# A nanobody against a CENP-V/GFA domain protein

The starting design is a 114-residue nanobody that sits with its CDR2 against loops and a strand of the target, while CDR1 and CDR3 reach toward the target's C-terminal end. The target is a CENP-V/GFA domain-containing protein from leotiomyceta. All structures here, and all gains or losses in binding, come from computation rather than measurement.

Target sequence: MSEGGCFCGAHFVIAPIARRHTITTSMHTLLPTNIPQITGSTYSTNIVVPGDGFSVTQGTPKTYAKKADSGSEITSYFCGDCGTTLFRSTPSFGDAKIIKVGVMDNAEKAFADAKPAVELFAKDRVSWVGAAEGAEQKQAMS

Starting nanobody: QVQLVESGGGLVQAEGSLRLSCLVSGDSFEFAPKGWYRQAPGKQREFVARIYIFDQTKYADSVRGRFTISKDNSKKTLYLQMGSLQPEDTAVYYCRLEDDGDYWGQGTQVTVSS

The predicted pose of the binder on its target:
Amino acid sequence: MSEGGCFCGAHFVIAPIARRHTITTSMHTLLPTNIPQITGSTYSTNIVVPGDGFSVTQGTPKTYAKKADSGSEITSYFCGDCGTTLFRSTPSFGDAKIIKVGVMDNAEKAFADAKPAVELFAKDRVSWVGAAEGAEQKQAMS
Amino acid sequence: QVQLVESGGGLVQAEGSLRLSCLVSGDSFEFAPKGWYRQAPGKQREFVARIYIFDQTKYADSVRGRFTISKDNSKKTLYLQMGSLQPEDTAVYYCRLEDDGDYWGQGTQVTVSS
Repeated sequence: MSEGGCFCGAHFVIAPIARRHTITTSMHTLLPTNIPQITGSTYSTNIVVPGDGFSVTQGTPKTYAKKADSGSEITSYFCGDCGTTLFRSTPSFGDAKIIKVGVMDNAEKAFADAKPAVELFAKDRVSWVGAAEGAEQKQAMS
Repeated sequence: QVQLVESGGGLVQAEGSLRLSCLVSGDSFEFAPKGWYRQAPGKQREFVARIYIFDQTKYADSVRGRFTISKDNSKKTLYLQMGSLQPEDTAVYYCRLEDDGDYWGQGTQVTVSS
């Protein structure tokens, strides 16, 4: 199990180590995904894990739900004290949790191990950010 | 380009079993929800079963306990194991990849005789 939490330490999560996918999601300027507003970045790097074995072990995250372009509802789970987005969920991924890599403990190792297998919303990638080598490139969610 | 090709349909006696396969070409297979739908003559297409990225499944009430959806990511193949078949299960069965492109196969006929 891997552990992580928010910036202020009010929330902890655990996530399974096995059976995960690393994805990046490029900026989507015609928001429903809100990646620039959530991350302050041109993309986010995420670990997608089974809901089985994921849990919030300390704290009660606040939630915010919004419909994506696909019509699916996307729910963000964040710390109400420091603003860290911990993870998101969407019905189209079933019970899977989409964890922000940056919330995992030992962030340098977490990012080094998080080379993406898939990049989503590649159509919206800003011109000065290159595609990740070896990652499958998807125009939107697929 | 994503293509879906169903196989395994046919004629089967009531209470029999049949296994459908759906081969998906392209790179989207692993992440998208994928499933089976069916359309009987004169009826609207209806949901049968869906499987998600980590094998969570959903079933229509009419098939729960009798049908099993599964997948093999290495073969990019979606399966529907149909047991305890009844004449009411007679339909064209379609596989579907439920991404932003929303892809469907051409369908395979399943006929259950009494």

Residues are numbered sequentially along each chain, not by an antibody scheme. In the binder's CDR2, Tyr52 lies along the target's Ser92–Gly94 loop, Phe54 covers a patch around Val48–Pro50, and Gln56 hydrogen-bonds to the backbone of Asp95. In CDR1, Phe31 meets the target's Val118, Pro33 meets Ser92, and the backbone of Asp27 bonds to Lys138. Asp99 in CDR3 bonds to the target's Ser142.

Each mutant is built on and compared with the incumbent, the best design so far.

## The rim and the target's Ser92–Gly94 loop

Is S28T/D55G/D100S harmful or helpful? Very harmful, by prediction. In the incumbent, Ser28 grazes the target's Lys138 and Ser142, Asp100 grazes Ala140 and Met141, and Asp55 has no steady partner. The mutant cannot be placed reliably on the target, which such light contacts do not explain.

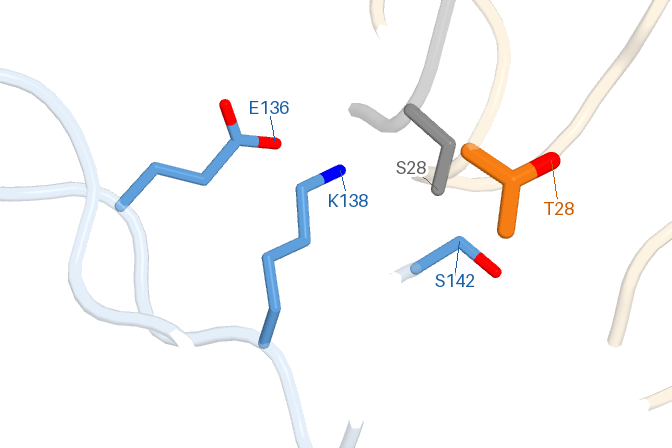
S28T near the target's Glu136, Lys138 and Ser142, with the old side chain gray, the new one orange and target residues blue. In every panel, a dashed line is a polar contact in that particular model; the text follows the consensus of the predictions, so the two can differ.

Is D27S/Y52P a stronger binder than the incumbent? No, it is predicted to be far weaker, with no dependable bound structure. Serine removes an acid near the target's Glu136, which looks harmless. Proline, however, removes the ring that lies along Ser92, Phe93 and Gly94 and constrains the CDR2 backbone, making it the likelier cause.

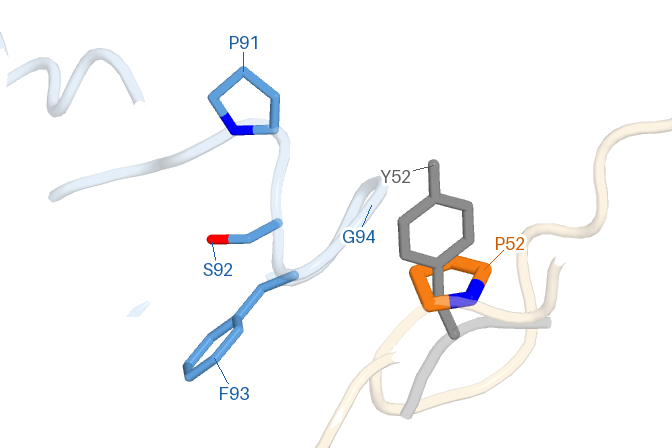
Y52P laid onto the earlier design's pose, beside the target's Pro91, Ser92, Phe93 and Gly94.

Does Y52G enhance binding to the target? No, it greatly reduces predicted binding. This mutation alone is enough to leave the binding position uncertain. Tyrosine offers a broad, flat face to the target's Ser92–Gly94 loop, and glycine probably leaves that surface uncovered while loosening CDR2.

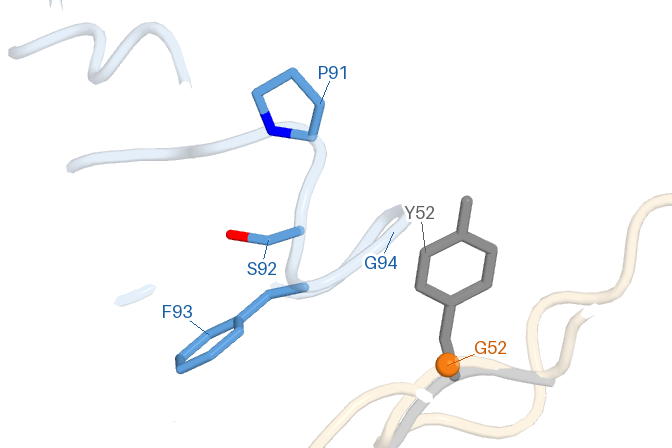
Y52G laid onto the earlier design's pose, next to the target's Pro91–Gly94.

## CDR2 and the target's Val48–Pro50 and Asp95

Is F54L harmful or helpful? Helpful, the prediction says, and this mutant becomes the incumbent. Phe54 touches the target's Arg20, His21, Val48, Val49, Pro50 and Ala96, whereas leucine keeps to Val48–Pro50. The binder's Asp99 also loses its hydrogen bond and close contact with Ser142. Lost contacts do not explain a gain, but a smaller aliphatic side chain may fit this nonpolar patch more comfortably.

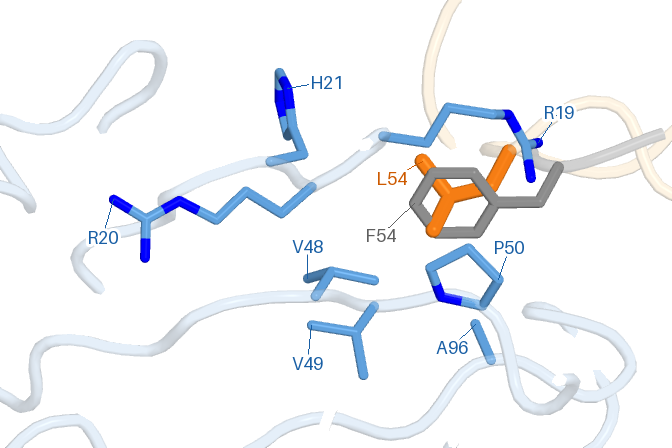
F54L among the target's Arg19–His21, Val48–Pro50 and Ala96.

Is D27E/D55V/Q56T a stronger binder than the incumbent? No, it is computed to be much weaker and has no well-defined placement. Gln56 rests against the target's Gly94 and Asp95, and the shorter threonine may not reach the Asp95 backbone. The longer acid at 27, where the binder's backbone bonds to Lys138, or the valine at 55 could also contribute.

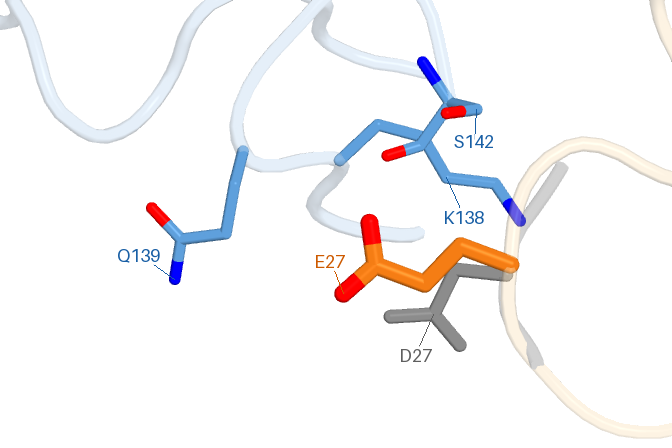
D27E near the target's Lys138, Gln139 and Ser142.

Does Y52D/D99R enhance binding? No, modelled binding falls sharply, and no credible complex emerges. Asp99 by now only skims the target's Ser142, so it has little contact to lose, though arginine adds bulk and reverses its charge. Replacing Tyr52 with a short acid against the uncharged Ser92–Gly94 loop is the more likely problem.

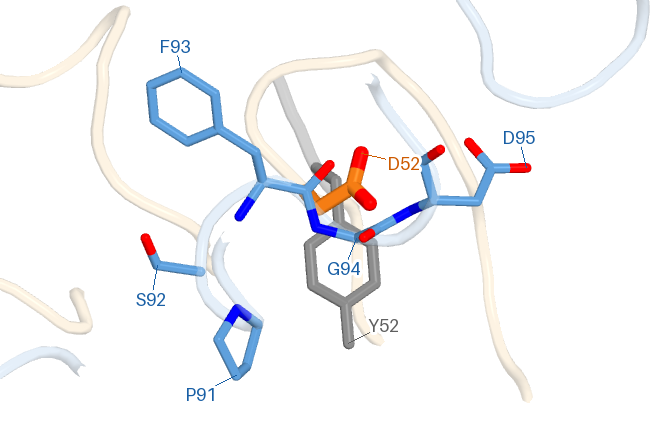
Y52D laid onto the earlier design's pose, with the target's Pro91–Asp95.

Is Q56E/T57A harmful or helpful? Helpful, according to the model, and both mutations are carried forward. Glu56 retains the hydrogen bond to the target's Asp95 backbone and still rests on that residue, but it loses Gly94 and brings like charges together. Position 57 has no steady contact before or after. The contacts do not account for the gain, and neither mutation can be credited alone.

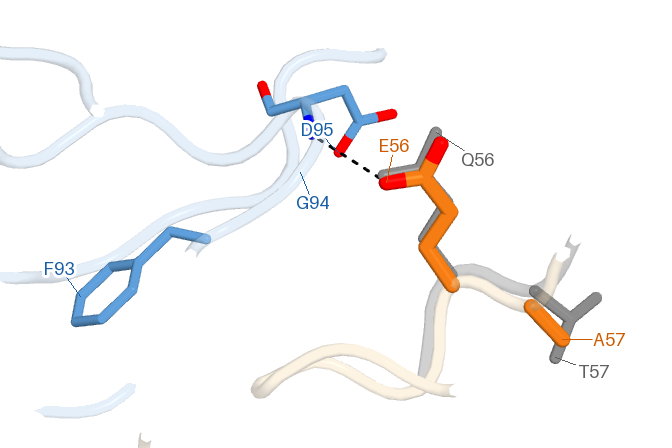
Q56E and T57A near the target's Phe93, Gly94 and Asp95.

## Around the target's Ser92 and Phe93

Is P33G a stronger binder than the incumbent? No, it is expected to be far weaker. Pro33 rests on the target's Ser92, and glycine has no lasting contact. Two other contacts of the incumbent also disappear: the binder's Asp27 with Ser142, and its Phe31 with Met141. Proline's rigid ring may therefore help hold CDR1 in position.

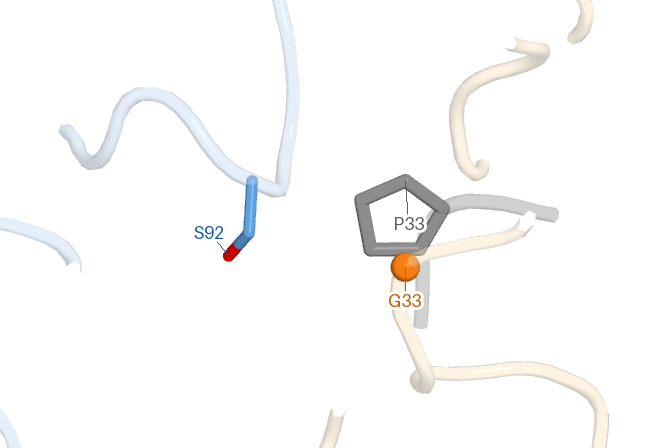
P33G opposite the target's Ser92.

Does I53R enhance binding? No, it causes a large predicted loss, with no trustworthy bound arrangement. The incumbent's Ile53 sits against the target's Phe93, a natural pairing of nonpolar side chains. Arginine probably brings too much length and charge to that spot.

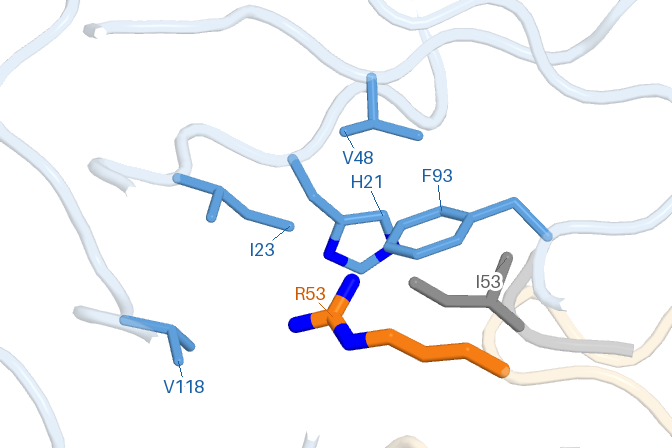
I53R with the target's His21, Ile23, Val48, Phe93 and Val118.

Is P33L harmful or helpful? Strongly harmful, as modelled. Leucine could in principle replace proline's contact with the target's Ser92, yet the mutant finds no convincing position. With both a smaller and a larger residue faring badly, proline's compact shape and backbone restraint seem to matter more than nonpolar bulk.

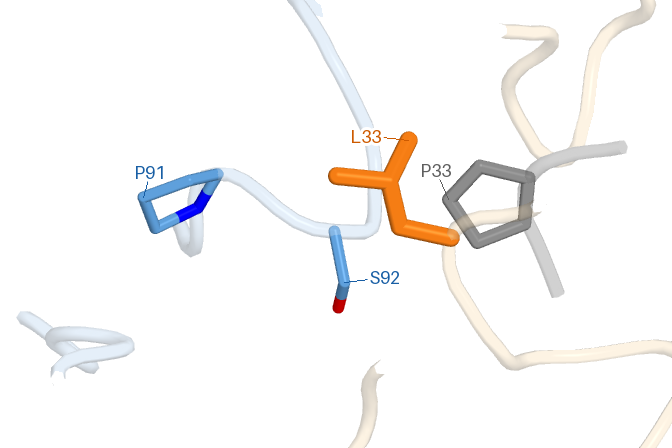
P33L beside the target's Pro91 and Ser92.

Is Y52R/L54E a stronger binder than the incumbent? No, it is predicted to be much weaker, and its placement is unresolved. Tyr52 covers the target's Ser92–Gly94, while Leu54 lies on Val48–Pro50 and, in this incumbent, bonds through its backbone to Arg19. The mutant puts charge on both uncharged patches. Either change could be costly, and the nearby Arg19 does not appear to compensate.

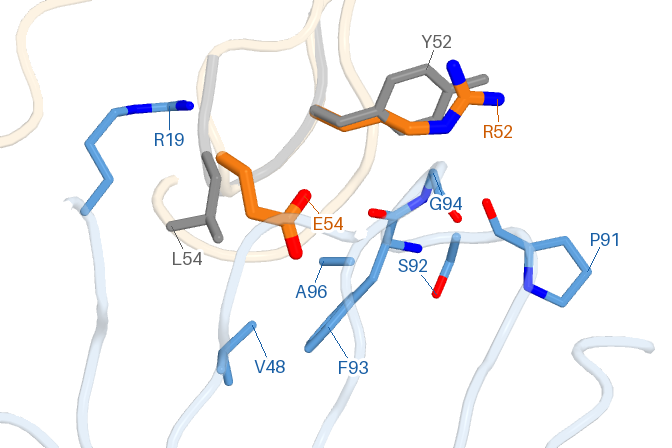
L54E and Y52R laid onto the earlier design's pose, with target residues including Arg19, Val48, Pro91–Gly94 and Ala96.

## CDR1 and CDR2 together

Does D27N/L54M/D99Q enhance binding? Yes, it enhances predicted binding and takes over as the incumbent. Met54 keeps the target's Val48–Pro50 and also reaches Ala96, though the backbone bond to Arg19 is gone. Asn27 gives up the backbone bond to Lys138 and only brushes Glu136, Lys138 and Ser142. Gln99 just reaches Ser142, where Asp99 had no steady contact. Methionine's flexible fit and the removal of two acids, one near Glu136, are plausible benefits, but their effects cannot be separated.

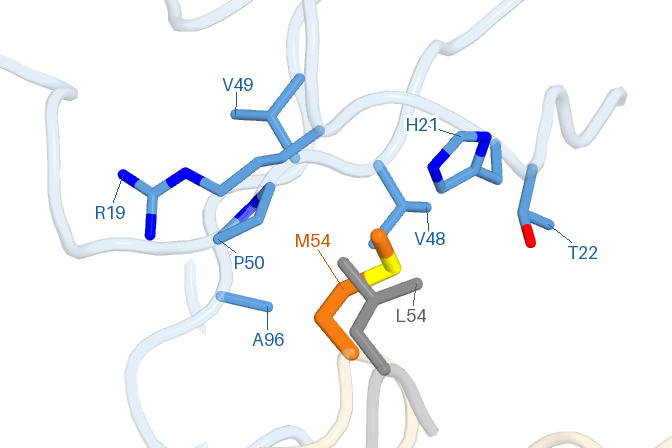
L54M with the target's Arg19, His21, Thr22, Val48–Pro50 and Ala96.

Is S28R/P33R harmful or helpful? Very harmful, by computation, with no reliable fit to the target. Ser28 lightly meets the target's Lys138 and Ser142, so arginine there could face a like charge. Arg33 replaces the small ring against Ser92 with a long, charged chain, and the earlier losses at this position make it a strong suspect.

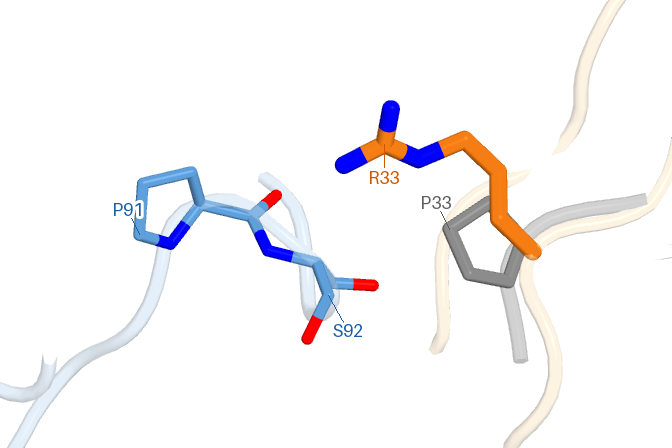
P33R laid onto the earlier design's pose, near the target's Pro91 and Ser92.

Is N27D/M54F/E56R a stronger binder than the incumbent? No, it is predicted to be far weaker and lacks a settled binding position. Two mutations restore starting residues: the acid near the target's Glu136 and the ring on Val48–Pro50. Arg56 might seem a good partner for Asp95, but Glu56 bonds to that residue's backbone, an interaction arginine may not preserve. The reversions could share the blame.

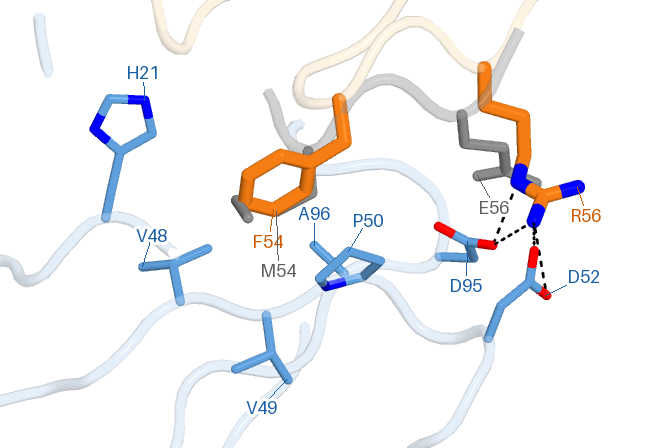
M54F and E56R with the target's His21, Val48–Pro50, Asp52, Asp95 and Ala96.

Does F31I/Y52V enhance binding? No, computed binding drops steeply, and the complex is no longer well defined. In the incumbent, Phe31 nestles among the target's Phe93, Val118, Leu120 and Lys138, while Tyr52 spans Ser92–Gly94. Both replacements are nonpolar, but these smaller, branched side chains probably cannot cover the same surfaces. Phe31's own share of the loss is unknown.

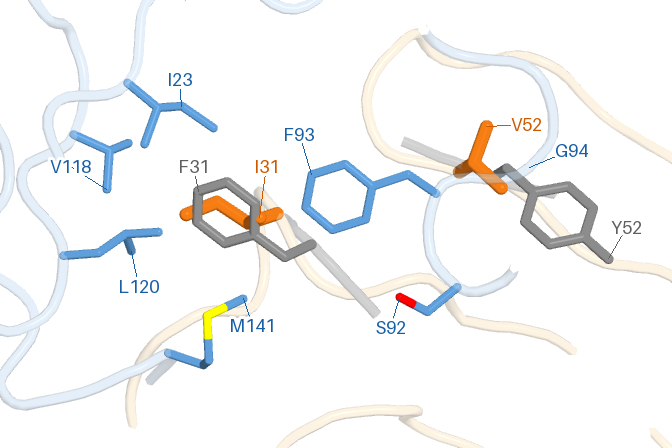
F31I and Y52V with the target's Ile23, Ser92–Gly94, Val118, Leu120 and Met141.

## The resulting interface

The best design overall carries D27N/F54M/Q56E/T57A/D99Q. It is predicted to bind far better than the start, although confidence in its modelled interface is only moderate.

Final nanobody: QVQLVESGGGLVQAEGSLRLSCLVSGNSFEFAPKGWYRQAPGKQREFVARIYIMDEAKYADSVRGRFTISKDNSKKTLYLQMGSLQPEDTAVYYCRLEQDGDYWGQGTQVTVSS

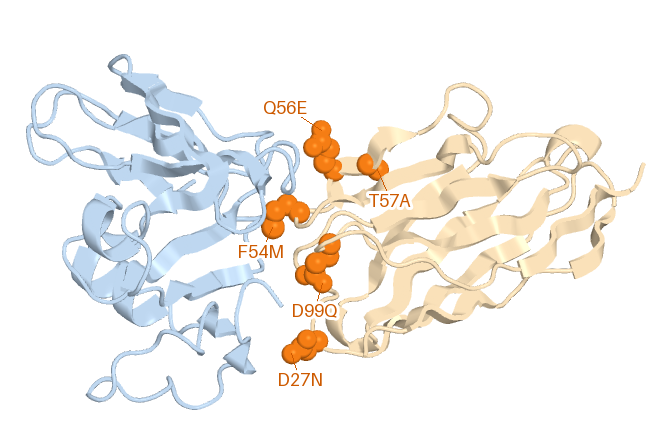
The whole final complex, with the target pale blue, the binder pale orange and side chains that differ from the start as orange spheres.

The predictions favor a binder that encloses the target's Ser92–Gly94 loop with Tyr52, a rigid Pro33 and a nonpolar Ile53. An aromatic Phe31 links Phe93 to the strand residues Val118, Leu120 and Lys138, though it was never changed alone. For the target's Val48–Pro50 patch, they favor an aliphatic side chain at binder position 54: leucine over phenylalanine, and methionine in the best combination.

Position 56 appears to need a side chain that can hydrogen-bond to the target's Asp95 backbone, as glutamine and glutamate do. Neutral amides at 27 and 99 are compatible with the best predicted binding, and the starting hydrogen bonds there seem dispensable. The predictions argue against replacing Tyr52 or Pro33, putting charge at 52–54, or choosing residues simply to oppose a nearby target charge.